Designing a minibinder against an SCP2 domain

The target is an SCP2 domain-containing protein from Chloroflexota: MLPYTTPEWLEAVGKNYKANPDNQNKTFKGMNIFLSFRVLADQNLGIDKDIYFSLHLKDGALQDDSILLSQATAEEKSDFILSATPQAWKKVIRKEQGFVSAFMTGKIKLDKGLAPRILALASKSAAVIEPFYKVDTEWPQDMSPQRLEQYRAQLKDIREKLKI

The starting design is a 90-residue minibinder: MSEEEKLFVKLAEKRVEKASPLLKKLENGEELTPEERKEVAFNIAFVAIAVGFYPEAPGEPEEALNKGLNFLKEKGYSEKVAEKVKKFFQ

Predicted structure:
């Protein structure tokens, strides 16, 4: 299992995206988008600050700057920033709630992005979620109190090392 | 119609209502500011998603937009207003 929102977790998402050649050659062909995800802080889940990470596509090819980001970099570089609580993201990533349903009911919010381009993203939302769904994720919601404190410390170390 | 689909139609109606002051300006031949055009486009994109892609059905963005514009016309807005709003997506 890979801890949610760690670099290793995001690397696994990227590998899952690349492992399906239809993503680049069909589904996201012609799509150029810097899409960022904002996981809202939740002290009870060891997430002391908002976490930003990106999926950056050029003509459907996942770029090497699909990584954890500072807030400043996410705001500067992103075409879209989608925000939700850790619980809402867990439901969507686990396919317990569809992305469109979560967006329409306010569980996922559009913090940044132009409305015309959101239609293209929404039309492919299930395919965006699929690489996340395939990761064997260690969720903070399922951690013991002791494991959760290790997770909190791990996230603090990641933020310091990456200056995010 | 399922209960969730009924909910999404109601949410789409709320978005049309929220945009209605600006849509009425367009009906009256008034021009919108760039900020007002963004507000209309955001609310109508929400409508297009609700009526065009729900329940997660694959579709082309232009088809979803046309369904959202048809939803506006069903709510009493003119073809002229729908065509003006469509241009906000170009």
């Amino acid at each position: 299992m890979l801890p949610y929102t760690t670099p290793e977790w995001l690397e696994a998402v990227g590998k899952n995206y690349k492992a399906n050649p239809d993503n680049q050659n069909k589904t996201f062909k012609g799509m150029n988008i810097f899409l960022s995800f904002r996981v809202l802080a939740d002290q009870n889940l060891g997430i002391d600050k908002d976490i930003y990470f990106s999926l950056h596509l050029k003509d459907g090819a996942l770029q090497d700057d699909s990584i954890l980001l500072s807030q400043a970099t996410a705001e500067e570089k992103s075409d879209f920033i989608l925000s939700a609580t850790p619980q809402a993201w867990k439901k969507v990533i686990r396919k317990e709630q569809g992305f469109v349903s979560a967006f329409m009911t306010g569980k996922i919010k559009l913090d940044k992005g132009l409305a015309p381009r959101i239609l293209a993203l929404a039309s492919k939302s299930a395919a965006v979620i699929e690489p996340f769904y395939k990761v064997d994720t260690e969720w903070p919601q399922d951690m013991s109190p002791q494991r959760l404190e290790q997770y909190r410390a791990q996230l603090k170390d990641i933020r310091e090392k990456l200056k995010i | 119609m399922s209960e969730e689909e009924k909910l999404f139609v109601k949410l789409a109606e709320k978005r049309v209502e929220k945009a209605s002051p600006l849509l009425k300006k367009l009906e009256n031949g008034e021009e919108l500011t760039p900020e007002e055009r963004k507000e209309v486009a955001f609310n109508i994109a929400f409508v297009a998603i609700a009526v065009g892609f729900y329940p997660e059905a694959p579709g082309e963005p232009e088809e979803a937009l046309n369904k959202g514009l048809n939803f506006l016309k069903e709510k009493g807005y003119s073809e002229k207003v729908a065509e003006k709003v469509k241009k906000f997506f170009q």

The site is a largely nonpolar, helical surface of the target, with Val100, Phe103 and Met104 on one side and Ala115, Leu119 and Ala122 on the other. The binder's second helix lies against it, supported by the other helices and a loop. Nothing here is measured: every structure and effect comes from structure prediction. Each variant is built on the best design so far, called the baseline, and compared with it. Mutations are always in the binder.

What happens on changing leucine 11 to alanine, alanine 45 to arginine, phenylalanine 53 to leucine and tyrosine 54 to glutamate? Leu11 touches the target's Met104, Ala45 its Ala115 and Leu119, and Phe53 its Ala122 and Ser123. Tyr54 has no stable contact.

Prediction: The variant ranks far lower and has no reliable placement on the target. A large charged group at a nonpolar contact is a plausible cause, but any of the four mutations could contribute.

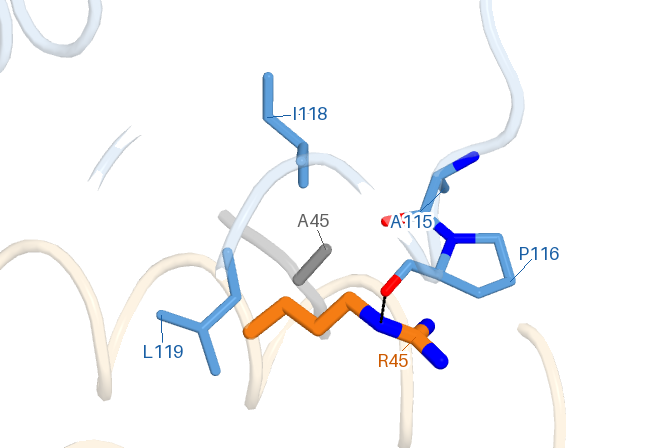
Alanine 45 to arginine near Ala115 and Leu119, with the old side chain in gray, the new one in orange and target residues in blue. Each close-up shows one of several predicted models, with close polar atoms joined by dashes; the description keeps to bonds found in a majority of the models.

How do phenylalanine 8 to tryptophan and isoleucine 44 to valine fare? In the first helix, Phe8 rests on the target's Ser101 and Met104, while Ile44 makes no lasting contact.

Prediction: The variant ranks about level and is not kept. Trp8 also reaches the target's Val100, but contacts elsewhere are both gained and lost, perhaps cancelling out.

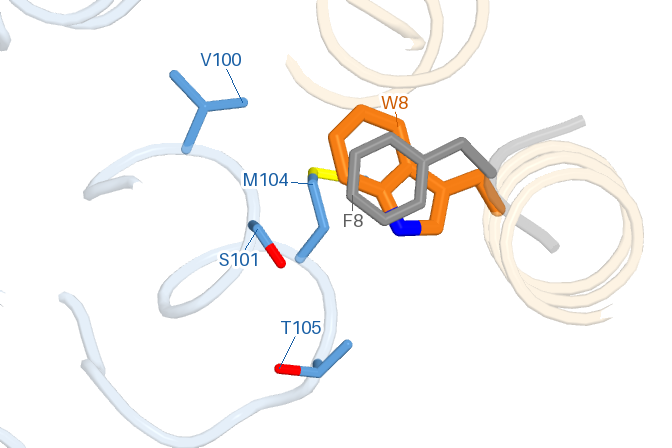
Phenylalanine 8 to tryptophan beside the target's Val100, Ser101 and Met104.

What about leucine 11 to tyrosine with isoleucine 49 to tyrosine? Leu11 meets the target's Met104, and the central Ile49 touches its Val100, Phe103, Met104, Leu119 and Ala122.

Prediction: The pair falls far behind, with no dependable pose. The snug space around position 49 may not accept a rigid ring, though Tyr11 could also be responsible.

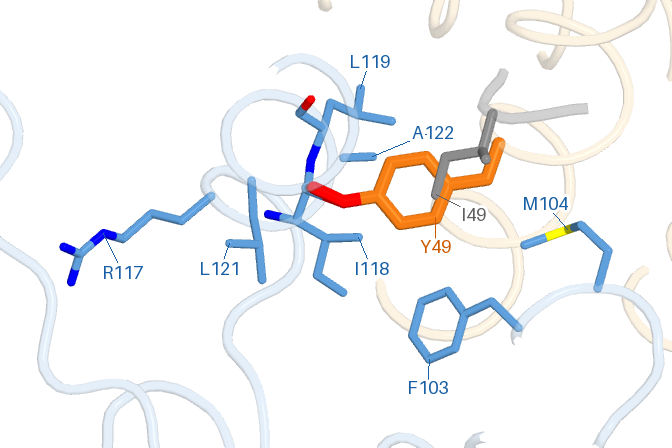
Isoleucine 49 to tyrosine among the target's Phe103, Met104, Leu119 and Ala122.

What does glutamate 4 to lysine do? Glu4 hydrogen-bonds to the target's Ser101.

Prediction: The ranking barely moves, so the baseline stands. Lys4 has no stable contact, suggesting that the bond adds little, as is common where water competes for polar groups.

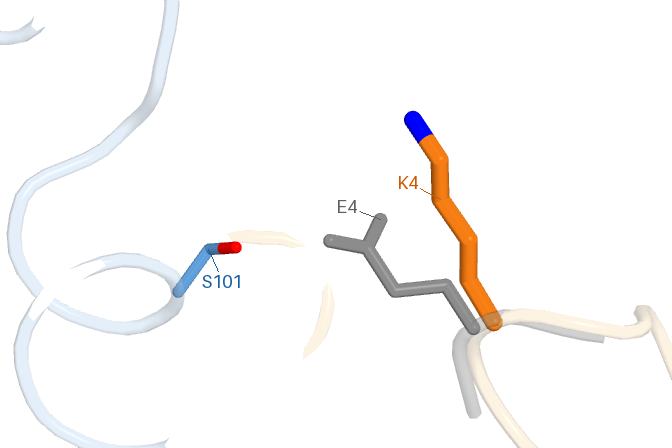
Glutamate 4 to lysine near the target's Ser101.

How does phenylalanine 8 to tryptophan fare alone? The old ring lies against the target's Ser101 and Met104.

Prediction: It ties with the baseline and is set aside. Trp8 adds the target's Val100, but touching more residues brings no evident gain here.

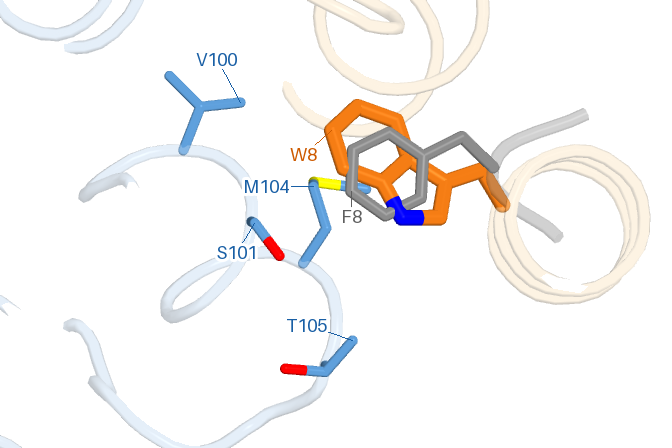
Phenylalanine 8 to tryptophan, with the target's Val100, Ser101, Met104 and Thr105.

What follows from glutamate 56 to arginine? From the loop, Glu56 touches the target's Gly98 and Val100, and hydrogen-bonds to Ser125 and the backbone of Phe99 and Val100.

Prediction: The variant scores about the same and is not adopted. Arg56 keeps none of these contacts, so this polar network appears dispensable.

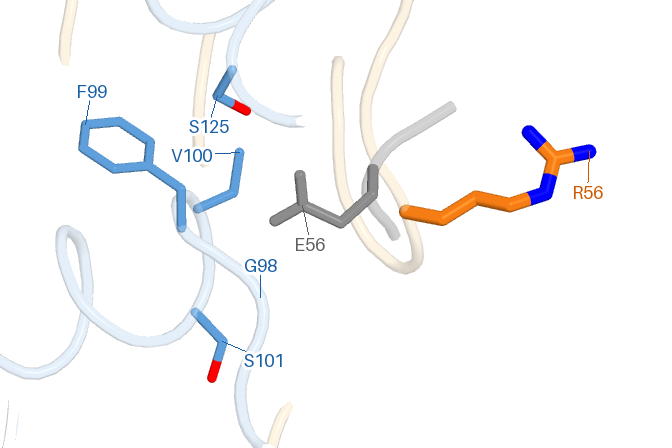
Glutamate 56 to arginine near the target's Phe99, Val100 and Ser125.

And phenylalanine 8 to tyrosine? This adds a hydroxyl to the ring that meets the target's Ser101 and Met104.

Prediction: The result is a draw, leaving the baseline in place. Tyr8 reaches the target's Val100 and hydrogen-bonds to the Ser101 backbone, which may only repay the cost of shedding water.

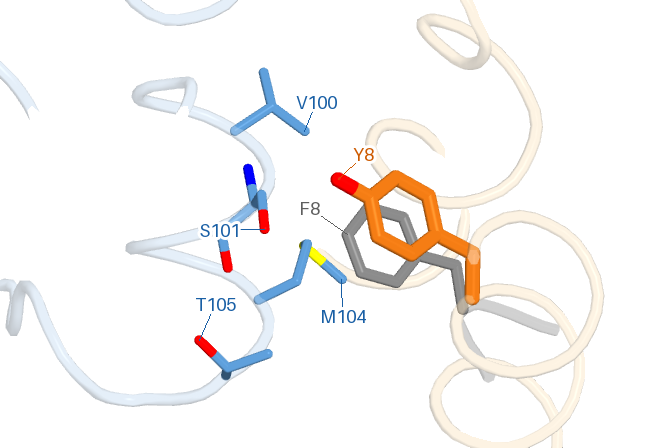
Phenylalanine 8 to tyrosine beside the target's Val100, Ser101 and Met104.

What comes of lysine 10 to arginine, phenylalanine 42 to methionine and proline 58 to lysine? Phe42 sits on the target's Leu110, Pro58 grazes its Ser123, and Lys10 has no stable contact.

Prediction: This variant ranks higher and becomes the baseline. Met42 touches both Leu110 and Ala115 of the target, while Arg10 and Lys58 stay clear. Flexible methionine may fit better than a ring, though its share of the gain is not isolated.

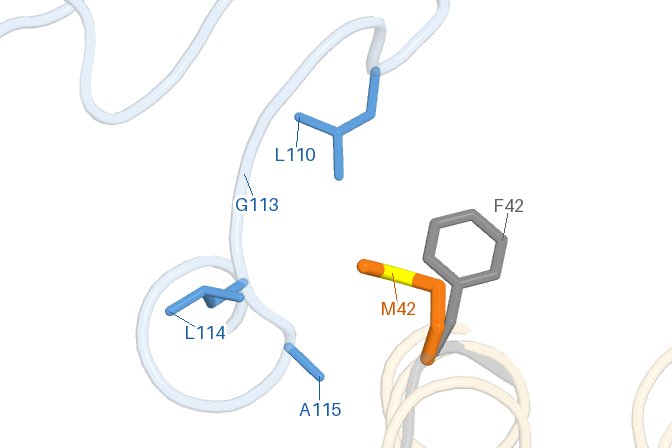
Phenylalanine 42 to methionine near the target's Leu110 and Ala115.

How does the design respond to glutamate 5 to glutamine, lysine 38 to glutamate, glutamate 39 to isoleucine and phenylalanine 46 to lysine? Only Phe46 has steady contacts, with the target's Phe103 and Met104.

Prediction: The variant outperforms the baseline in silico, and all four mutations carry forward. Glu38 meets the target's Leu114 and Ala115 and hydrogen-bonds to the Ala115 backbone. Lys46 keeps the ring's partners, probably through its hydrocarbon stem, while Gln5 and Ile39 make no lasting contact. The credit cannot be divided.

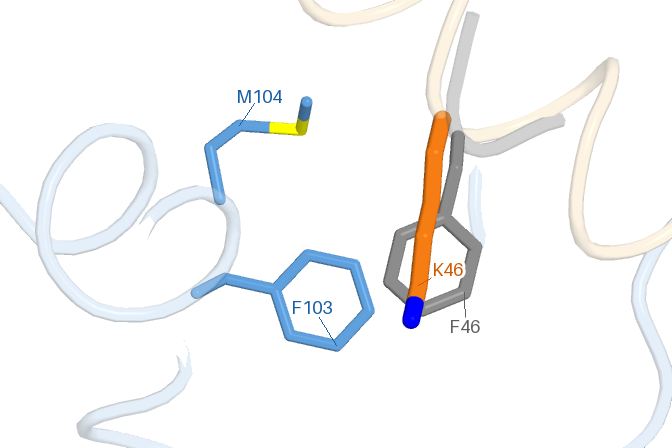
Phenylalanine 46 to lysine against the target's Phe103 and Met104.

What is the effect of leucine 11 to arginine, alanine 45 to glycine, proline 61 to glycine and leucine 65 to valine? Leu11 touches the target's Met104. The other three meet its Leu119, and Pro61 also reaches Ala120.

Prediction: The variant scores far below the baseline, and its placement is uncertain. Trimming three neighbors of Leu119 probably strips away packing, and glycines can loosen helices. Arg11 may add to the damage.

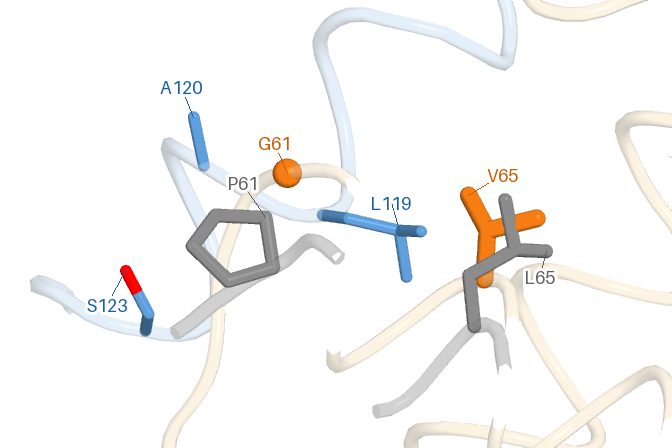
Proline 61 to glycine and leucine 65 to valine near the target's Leu119, Ala120 and Ser123, with the variant overlaid on the earlier design's pose.

What do tyrosine 54 to methionine and alanine 57 to glycine bring to the loop? Tyr54 has no stable contact, and Ala57 only brushes the target's Ser123.

Prediction: The pair comes out ahead and forms the new baseline. Met54 settles on the target's Val100 and Ser101, and Gly57 skims Val100, Ala122 and Ser125. A more pliable loop may help methionine reach the surface, although a few other contacts fade, including that of the binder's Phe8 with Ser101.

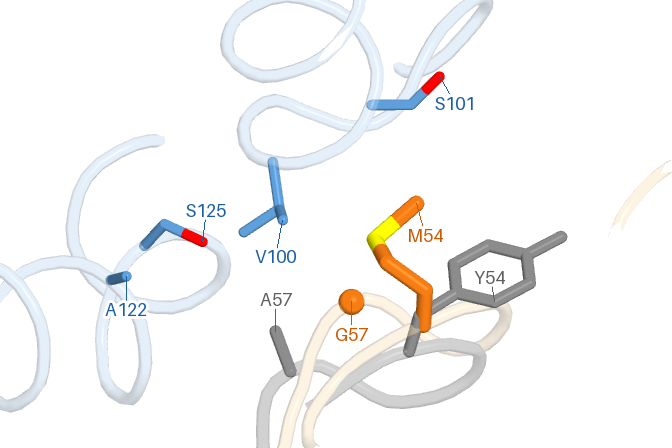
Tyrosine 54 to methionine and alanine 57 to glycine near the target's Val100, Ser101, Ala122 and Ser125.

Where do glutamate 38 to arginine, methionine 42 to aspartate and lysine 46 to leucine lead? Glu38 engages the target's Leu114 and Ala115, Met42 its Leu110 and Ala115, and Lys46 its Phe103 and Met104.

Prediction: The design ranks far lower, without a trustworthy pose. Aspartate's charge would be costly against a nonpolar patch, but the other two mutations cannot be cleared.

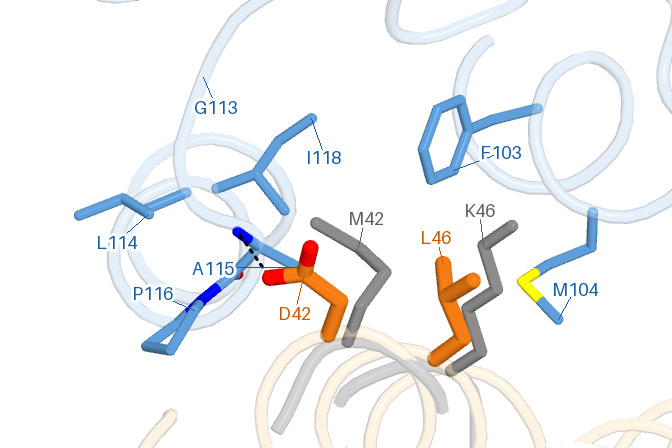
Methionine 42 to aspartate and lysine 46 to leucine near the target's Phe103, Met104 and Ala115.

What happens with isoleucine 49 to valine and leucine 65 to aspartate? Ile49 now touches the target's Phe103, Met104, Leu119 and Ala122, and Leu65 touches Leu119.

Prediction: The variant badly underperforms in silico, and no convincing complex emerges. Valine may leave a gap, while aspartate would put a charge beside the greasy Leu119.

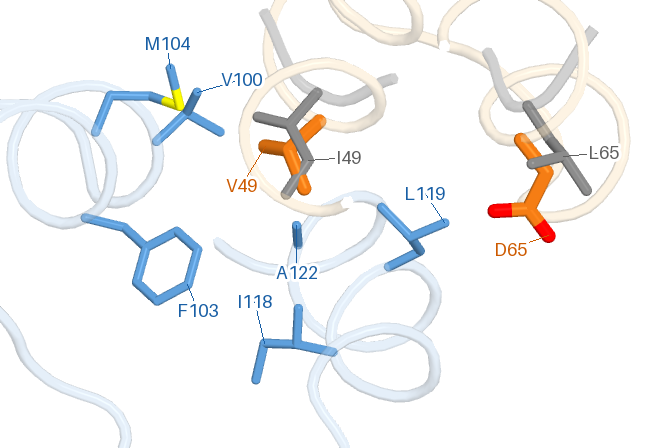
Isoleucine 49 to valine and leucine 65 to aspartate, with the target's Phe103, Met104 and Leu119.

How do methionine 42 to tyrosine and alanine 45 to leucine compare? Met42 lies on the target's Leu110 and Ala115, and Ala45 on its Leu119.

Prediction: The variant ranks lower and is dropped. Tyr42 keeps the same partners, and Leu45 adds the target's Phe103, Ala115 and Ile118. However, the binder's Ala48 and Leu65 lose Leu119, and Glu38 stops packing on Ala115, so the added bulk may prop the surfaces apart.

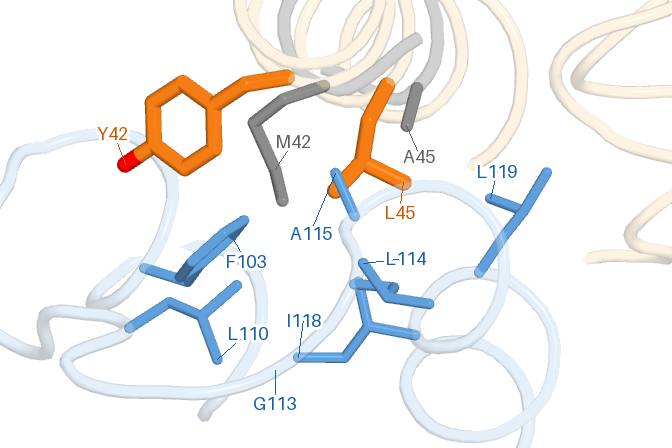
Methionine 42 to tyrosine and alanine 45 to leucine near the target's Phe103, Leu110, Ala115 and Leu119.

What about glutamate 38 to glycine, isoleucine 49 to methionine and phenylalanine 88 to tyrosine? Glu38 hydrogen-bonds to the target's Ala115 backbone, Ile49 sits between its Phe103, Met104, Leu119 and Ala122, and Phe88 grazes its Pro116.

Prediction: The variant runs about even, and the baseline stays. Gly38 loses the bond, Tyr88 still only grazes, and Met49 adds the target's Val100 and Ile118. Three other binder residues lose Leu119, so gains and losses may balance.

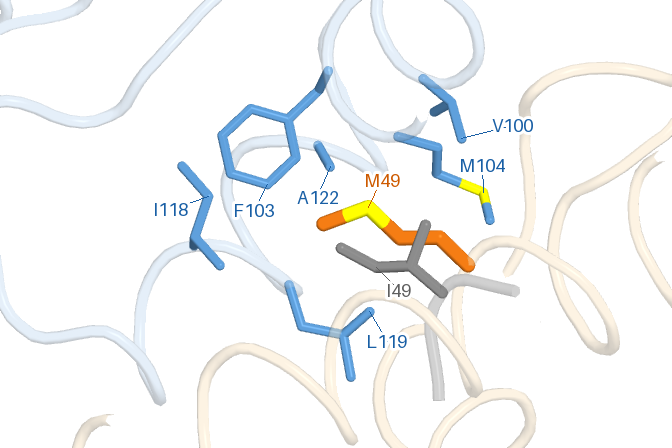
Isoleucine 49 to methionine among the target's Val100, Phe103, Met104, Ile118 and Leu119.

What does phenylalanine 8 to tryptophan do on the present baseline? Phe8 no longer has a steady target contact.

Prediction: It scores above the baseline and is kept. Trp8 reaches the target's Met104, while the binder's Pro61 regains Ala120 and Ala45 loses Leu119. The larger ring probably helps now because it restores a contact that phenylalanine still made in the starting design.

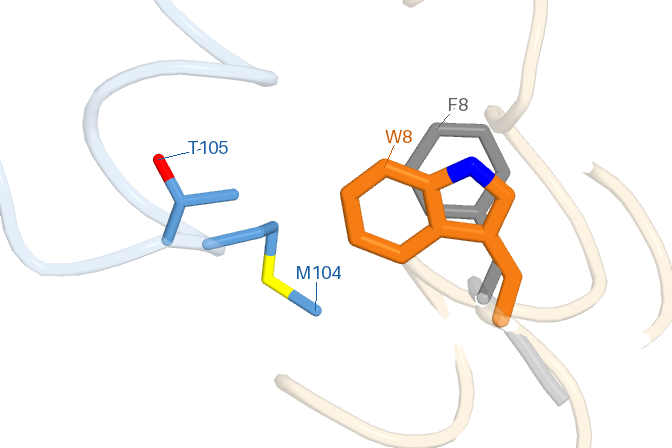
Phenylalanine 8 to tryptophan beside the target's Met104 and Thr105.

What results from leucine 7 to phenylalanine and glycine 52 to methionine? Neither old residue has a stable target contact.

Prediction: The pair comes out behind and is discarded. Phe7 reaches the target's Thr105 and Met52 its Ser123, but among other shifts the binder's Ile49 loses Phe103 and Phe53 loses Ser123. Bulk at the rim may disturb the central fit.

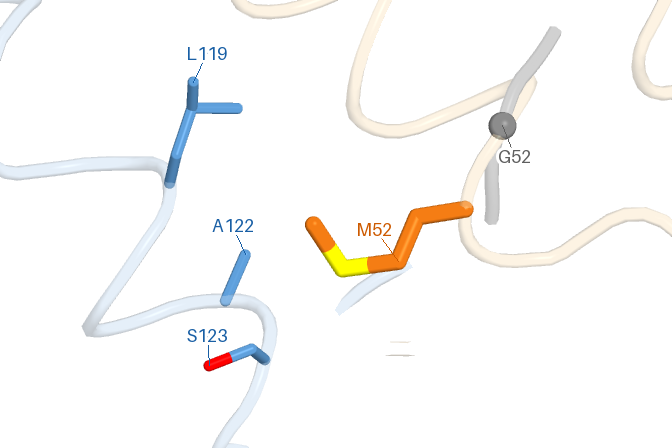
Glycine 52 to methionine near the target's Leu119, Ala122 and Ser123.

The best design is therefore the baseline with Trp8, which also carries Gln5, Arg10, Glu38, Ile39, Met42, Lys46, Met54, Gly57 and Lys58. It ranks far above the start, with a confidently predicted interface.

Its sequence is: MSEEQKLWVRLAEKRVEKASPLLKKLENGEELTPEEREIVAMNIAKVAIAVGFMPEGKGEPEEALNKGLNFLKEKGYSEKVAEKVKKFFQ

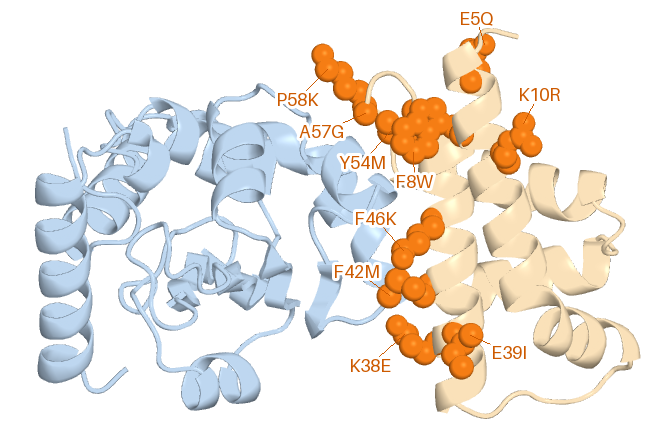
The final complex, with the target in pale blue, the binder in pale orange and side chains that differ from the start as orange spheres.

The predictions favor close nonpolar packing around the target's Phe103, Met104 and Leu119. On the binder, that means isoleucine or perhaps methionine at 49, alanine at 45, and Ala48, Pro61 and Leu65 around Leu119. Flexible chains at Met42, Lys46 and Met54 flank this center, Phe53 covers the target's Ala122 and Ser123, and Phe89 meets its Pro116. Once the loop is remodelled, tryptophan at 8 is preferred for reaching Met104.

Hydrogen bonds seem secondary: those from binder positions 4 and 56 can go without predicted cost, and Glu38 is replaced in a variant that holds level. The predictions disfavor charge at 42, 45 or 65, extra bulk at 7, 45 or 52, tyrosine or valine at 49, trimming around the target's Leu119, and replacing the binder's Leu11. Each of these warnings comes from combined mutations, so none is established for a single position.